# Mutations of a minibinder against a Pseudomonas phage ABA sandwich domain-containing protein

The binder covers a patch of β-strands and adjoining loops on its target, a phage ABA sandwich domain-containing protein from Pseudomonas. Aromatic and aliphatic side chains make up much of this surface, alongside a glutamate, glycines and a few neutral polar residues. The 63-residue binder meets it through its second and third helices. All structures and binding outcomes are computational estimates, the outcomes being drawn from scoring of predicted interfaces, and none has been measured.

Target sequence: MTDNELLQLSAKAMGFELEYRRGSDAFYYDDPDSGREQWQPLSDEGQAVRVAVELQLSILWFTNLQYVMVERGGFGENIGWTDDADRGSALCRAITVVAAQIGSTLP

Starting binder sequence: QKQREAVEKLLEWAEENVSERDYLFAVELGIYLFSGEITQEEFIRYLYFVNPELQEKFIELMQ

Predicted starting complex, target first:
């Protein structure tokens, strides 16, 4: 899946409607608490954690291999890093991929 | 004991048949299984997320 597909499907899993804005080449949604903002769970750890909470995703760290696995039932993904500074983005991506897998099963 | 033998045979097979990354992941999952940190059901499910061939092979070995 491309990053744009991941964004669209993860938002679908969350029940968010996205608006694409050509000027910023980005997707936006209406957050009930913070108002209108960019949908970027691939890089925004706050949004990614909210996804994991709402979808009840399990997070497993395989520290010796430098991988994180995110899973729920039949959905799952593992993302690796080489630099420990990238652990946050690896988690964001794993969460977003699993959310997109869930979203892909919705009509 | 059946489980231990199946995991050992899985890892022997995987070393020759899947990527180094997938093999090392299966080794780590085996450690988690034997330490009791995950159940056999979880182990089987997690193998699929690593590489579907690992899950298929383990199910075969558990017969």
């Amino acid at each position: 899946m491309t990053d744009n597909e991941l964004l669209q499907l993860s938002a679908k899993a969350m029940g968010f409607e996205l608006e694409y804005r050509r000027g910023s080449d980005a997707f936006y949604y209406d957050d009930p608490d913070s108002g209108r903002e960019q949908w970027q769970p691939l890089s925004d750890e706050g949004q990614a954690v909210r996804v994991a909470v709402e979808l009840q995703l399990s997070i497993l760290w395989f520290t010796n291999l430098q991988y994180v696995m995110v899973e729920r039932g039949g959905f799952g993904e593992n993302i690796g890093w080489t630099d420990d500074a990238d652990r946050g983005s690896a988690l964001c991506r794993a969460i977003t991929v699993v959310a997109a897998q869930i979203g892909s099963t919705l009509p | 004991q059946k489980q231990r033998e199946a995991v050992e045979k899985l890892l022997e097979w995987a070393e020759e048949n899947v990527s180094e990354r997938d093999y090392l992941f299966a080794v780590e999952l085996g450690i988690y299984l034997f330490s009791g940190e995950i159940t056999q059901e979880e182990f089987i499910r997690y193998l699929y997320f690593v590489n579907p061939e690992l899950q298929e092979k383990f199910i075969e070995l558990m017969q």

Each round makes one mutation in the parent, the best design so far, and is judged against it.

Round 1. F25Y adds a hydroxyl to binder Phe25, which sits in helix 2 against target Phe62, Leu65, Tyr67, Met69 and Asn78. Predicted affinity is much lower, and the starting design remains the parent. No reliable bound model emerges, but the hydroxyl may be hard to accommodate among these largely nonpolar neighbors.

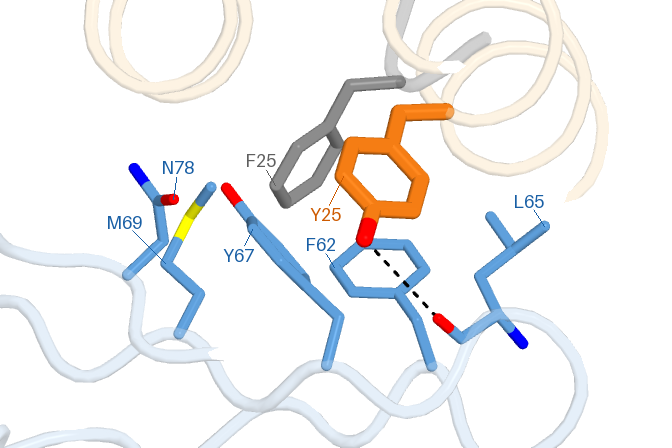
F25Y with target Phe62, Leu65, Tyr67, Met69 and Asn78, showing the old side chain in gray, the new one in orange and target residues in blue. Each close-up shows one of several predicted models, with close polar atoms joined by dashes; the text counts only contacts that most of the models share.

Round 2. Y46H alters helix 3, where binder Tyr46 rests on target Leu60, Met69 and Glu71 and hydrogen-bonds to that glutamate. The mutation is predicted to impair binding and is dropped. The variant's placement is uncertain; a shorter, polar imidazole may cover the leucine and methionine poorly.

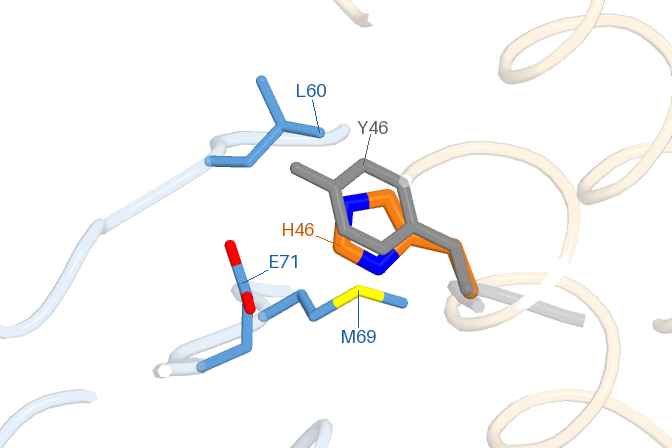
Y46H with target Leu60, Met69 and Glu71.

Round 3. Y46M substitutes a flexible thioether chain for the same tyrosine, which lies over target Leu60, Met69 and Glu71. The change is predicted to be tolerated without benefit, so the parent stands. Met46 keeps the Leu60 and Met69 contacts but leaves Glu71, while binder Glu28 loses contact with target Phe62. Nonpolar coverage seems sufficient to match the tyrosine, even without a ring.

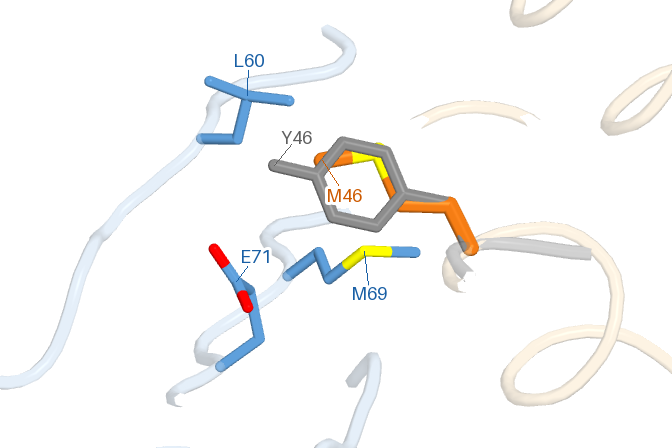
Y46M with target Leu60, Met69 and Glu71.

Round 4. R21V replaces binder Arg21 in helix 2, which leans on target Tyr67 and hydrogen-bonds to both Tyr67 and Asn78. Predicted affinity is about the same, and the parent is kept. Val21 retains only the packing against Tyr67, suggesting that nonpolar contact can make up for the lost hydrogen bonds.

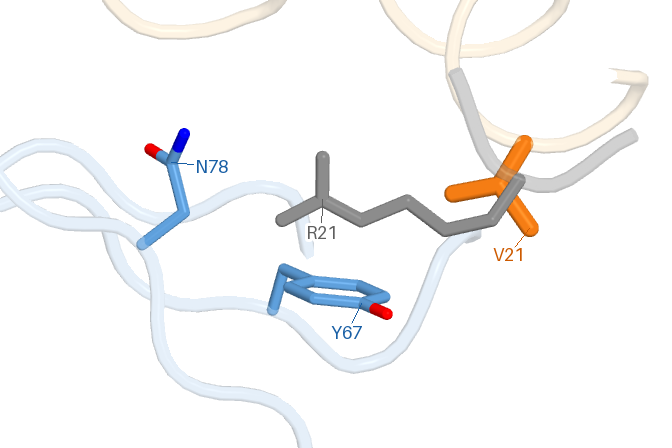
R21V with target Tyr67 and Asn78.

Round 5. F25T puts a small polar residue in place of the binder ring that contacts target Phe62, Leu65, Tyr67, Met69 and Asn78. The variant is inferior by the score and is set aside. Its contacts cannot be assigned with confidence, though threonine is probably too short to span this patch.

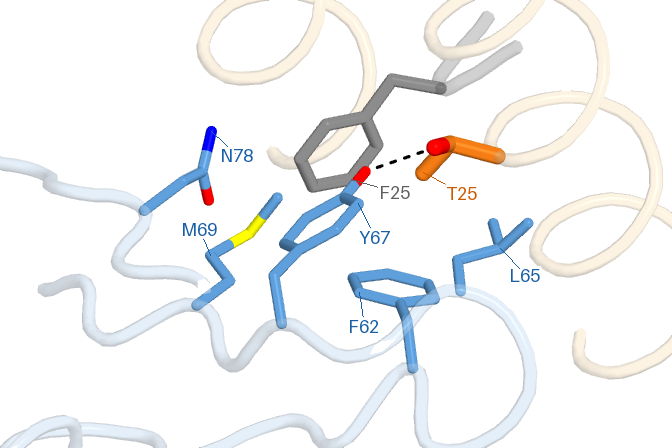
F25T with target Phe62, Leu65, Tyr67, Met69 and Asn78.

Round 6. R45Q neutralizes binder Arg45 in helix 3, which forms a salt bridge with target Glu71, lies against Gly73 and hydrogen-bonds to the glycine's backbone. Predicted binding is essentially unchanged, and arginine stays. Gln45 only grazes target Gly73 and Gly74. The arginine's polar contacts appear to add little in this parent, perhaps because water competes for them.

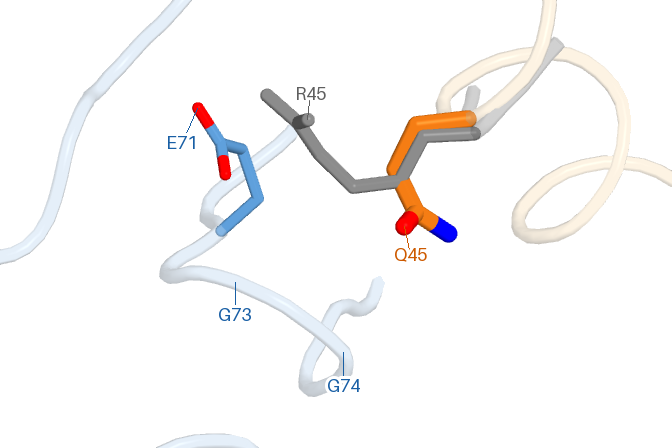
R45Q with target Glu71, Gly73 and Gly74.

Round 7. E28L removes the carboxylate of binder Glu28, a helix 2 residue that contacts target Phe62 and Leu65 and hydrogen-bonds to Asn64. The mutation is predicted to be severely damaging and is not retained. There is no dependable model of the complex, but leucine's inability to hydrogen-bond to this target loop is a plausible cause.

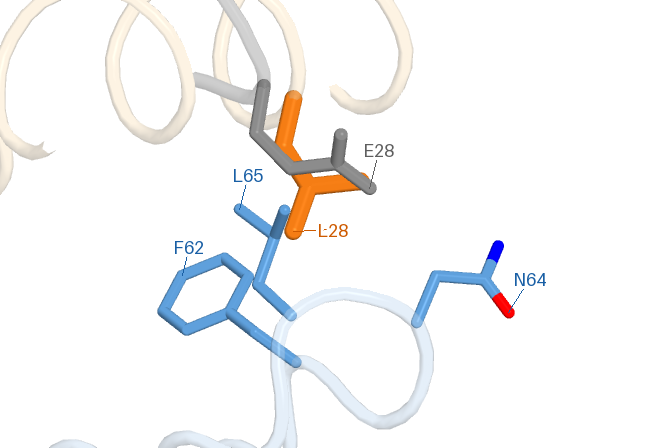
E28L with target Phe62, Asn64 and Leu65.

Round 8. L24I moves the branch point of binder Leu24, in helix 2, which just brushes target Leu65. Predicted affinity is lower, so leucine remains. Ile24 makes fuller contact with Leu65, which does not explain the decline; the weaker helix preference of a β-branched residue might contribute.

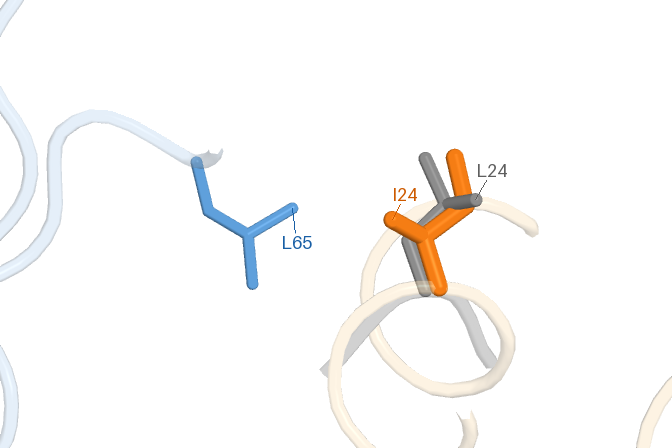
L24I with target Leu65.

Round 9. F25V places a small hydrophobic residue where binder Phe25 meets target Phe62, Leu65, Tyr67, Met69 and Asn78. It is predicted to impair binding, leaving the parent in place. The binding mode is unresolved, but hydrophobicity without the ring's reach appears insufficient.

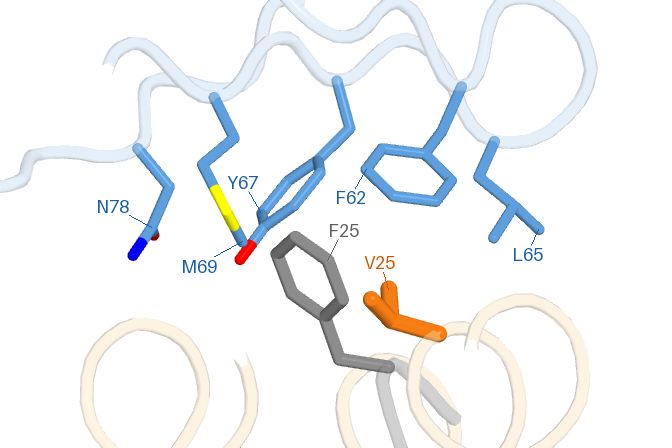
F25V with target Phe62, Leu65, Tyr67, Met69 and Asn78.

Round 10. F25E exchanges that ring, with its contacts around target Phe62 and Tyr67, for an acidic side chain. The variant is far inferior by the score and is discarded. Although no trustworthy complex is obtained, a likely penalty is the cost of stripping water from a charge on a mostly nonpolar surface.

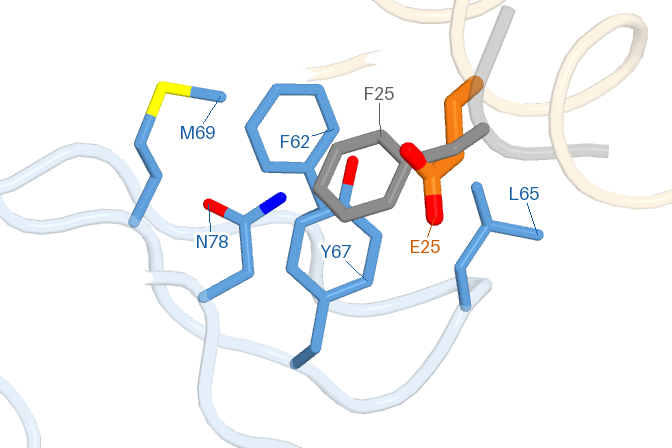
F25E with target Phe62, Leu65, Tyr67, Met69 and Asn78.

Round 11. E28V substitutes valine for the binder glutamate that touches target Phe62 and Leu65 and hydrogen-bonds to Asn64. Predicted affinity is sharply lower, and glutamate is kept. This variant cannot be placed confidently either. Together, leucine and valine suggest that position 28 needs its polar end group.

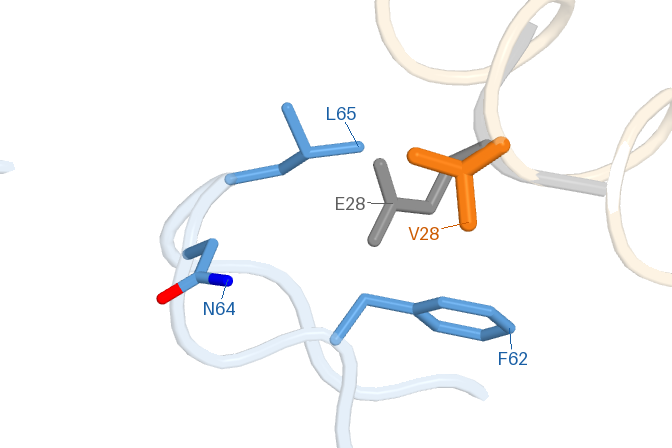
E28V with target Phe62, Asn64 and Leu65.

Round 12. L24Y introduces an aromatic ring at binder Leu24, whose contact with target Leu65 is marginal. The variant is level with the parent by the score and is not adopted. Tyr24 likewise only skims Leu65, consistent with a peripheral position that has room for bulk but gains nothing from it.

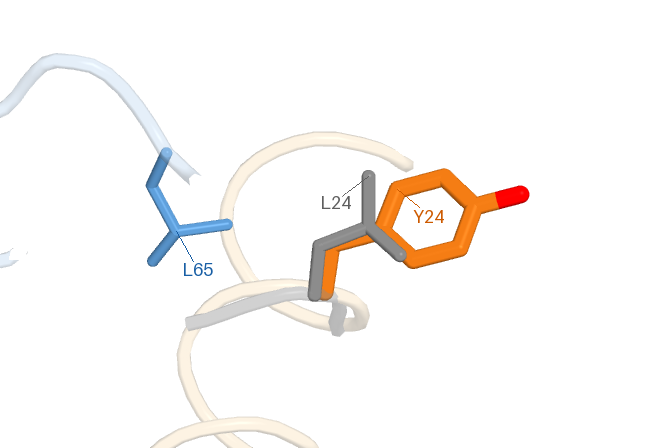
L24Y with target Leu65.

Round 13. R21T shortens binder Arg21, the hydrogen-bond partner of target Tyr67 and Asn78. The mutation is predicted to be damaging and is dropped. Thr21 scarcely reaches Tyr67; binder Leu24 settles against target Leu65, and binder Phe25 loses target Met69. Since the similarly shaped valine is tolerated, reduced nonpolar contact with Tyr67 may be responsible.

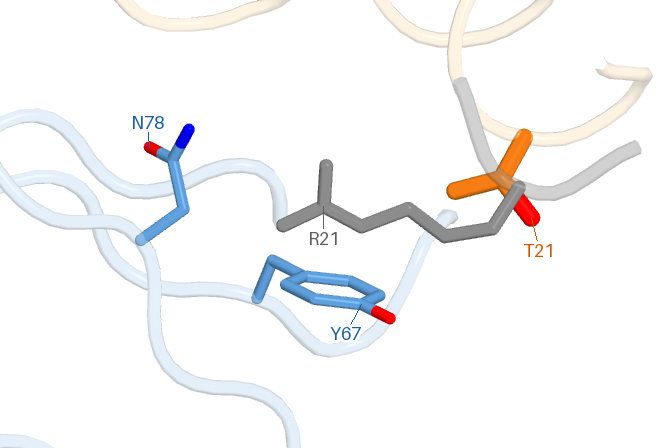
R21T with target Tyr67 and Asn78.

Round 14. Y46K replaces the binder tyrosine that covers target Leu60, Met69 and Glu71 and hydrogen-bonds to the last. Predicted affinity is much higher, and this variant becomes the parent. Lys46 lies against all three residues, forms a salt bridge with Glu71 and hydrogen-bonds to target Ser58. Its methylene chain probably supplies the coverage that methionine does, while its amine adds polar interactions that the shorter, mostly neutral histidine may be unable to make. Elsewhere, binder Leu24 and Arg45 gain packing against target Leu65 and Glu71, respectively, while binder Arg21, Phe25 and Glu28 lose it against target Tyr67, Met69 and Leu65, respectively.

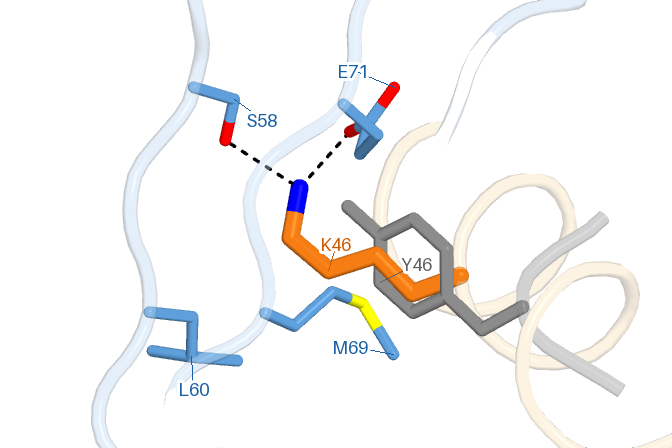
Y46K with target Ser58, Leu60, Met69 and Glu71.

Round 15. R21L changes binder Arg21, which in the Lys46 parent makes only glancing contact with target Tyr67. The mutation is predicted to improve binding and is carried forward with Y46K. Leu21 rests against Tyr67, and binder Glu28 regains target Leu65. A helix-favoring aliphatic residue plausibly suits the tyrosine ring better than a loosely engaged arginine.

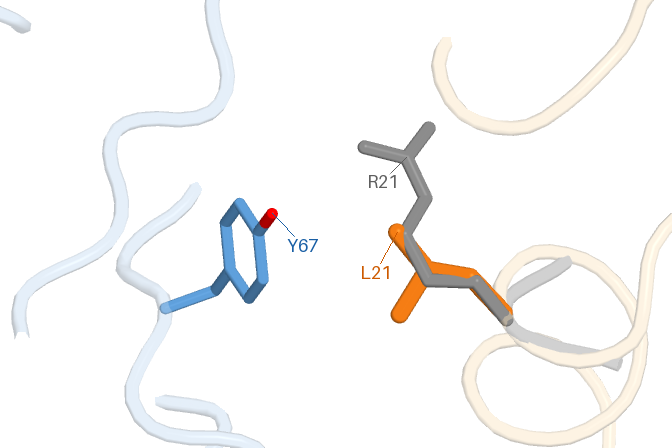
R21L with target Tyr67.

Round 16. L21Y enlarges the binder leucine now lying against target Tyr67. Predicted affinity is far lower, so the parent keeps Leu21. Tyr21 still contacts Tyr67, while binder Glu28 loses target Leu65. These differences hardly explain so large a drop, though the rigid ring may disturb how helix 2 sits.

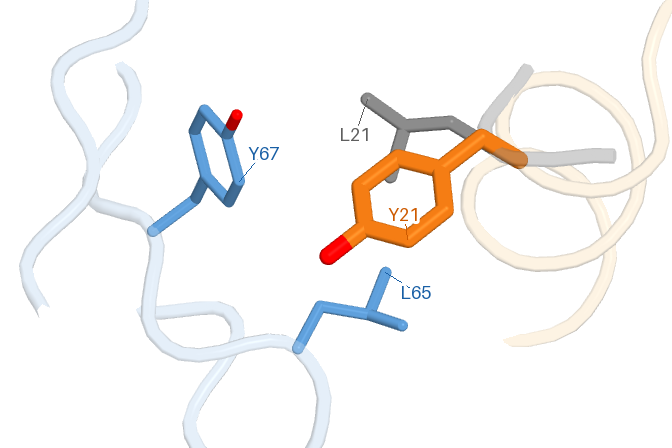
L21Y with target Leu65 and Tyr67.

Round 17. I31E places a carboxylate at binder Ile31, a helix 2 residue with no consistent target contact. The variant is superior by the score and becomes the parent. Glu31 itself only brushes target Asn64. Binder Glu28, however, shifts its packing from target Leu65 to Asn64 and gains hydrogen bonds to the backbone of Thr63 and Asn64. The benefit may therefore be indirect, arising from a closer fit of Glu28 to the loop.

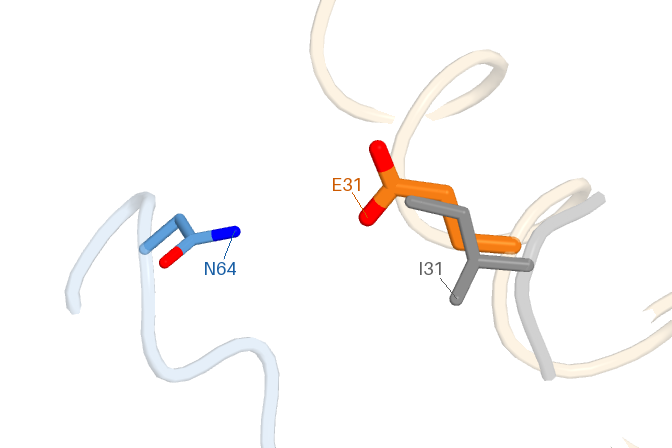
I31E with target Asn64.

The best design overall carries R21L, I31E and Y46K. Its predicted affinity is much higher than that of the starting design, and its interface is modelled with confidence.

Final binder sequence: QKQREAVEKLLEWAEENVSELDYLFAVELGEYLFSGEITQEEFIRKLYFVNPELQEKFIELMQ

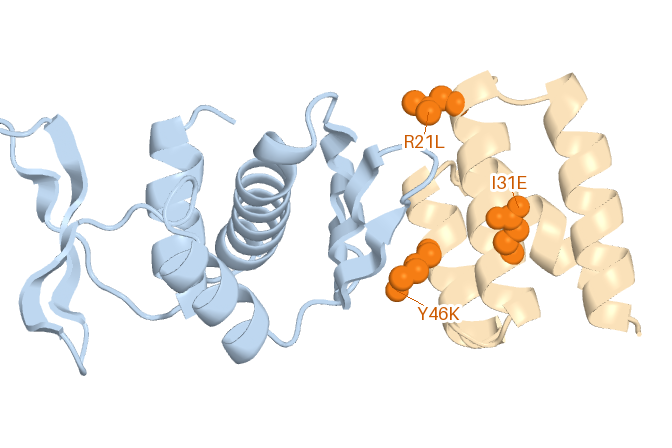
The final complex, with the target in pale blue, the binder in pale orange and the side chains changed by R21L, I31E and Y46K as orange spheres.

The predictions favor a binder that covers the target's nonpolar strand surface and pairs with the polar groups beside it. On helix 2, they favor phenylalanine at position 25, against target Phe62, Leu65, Tyr67 and Asn78, and glutamate at 28, hydrogen-bonded to the target backbone from Thr63 to Leu65. Position 21 does best with a medium-sized aliphatic residue, leucine, against target Tyr67, and glutamate is preferred to isoleucine at 31. On helix 3, position 46 does best with lysine, whose chain crosses target Leu60 and Met69 and whose charged tip reaches Ser58 and Glu71.

Binder Leu29, Tyr32 and Ile38 complete the modelled interface around target Leu60 to Phe62, and binder Phe49 covers target Met69, Glu71 and Gly74 to Gly76, but these positions are untested. Tyrosine at 24 and glutamine at 45 are tolerated in the starting design. The predictions disfavor small, charged or hydroxyl-bearing residues at 25, aliphatic residues at 28, threonine or tyrosine at 21, isoleucine at 24 and histidine at 46.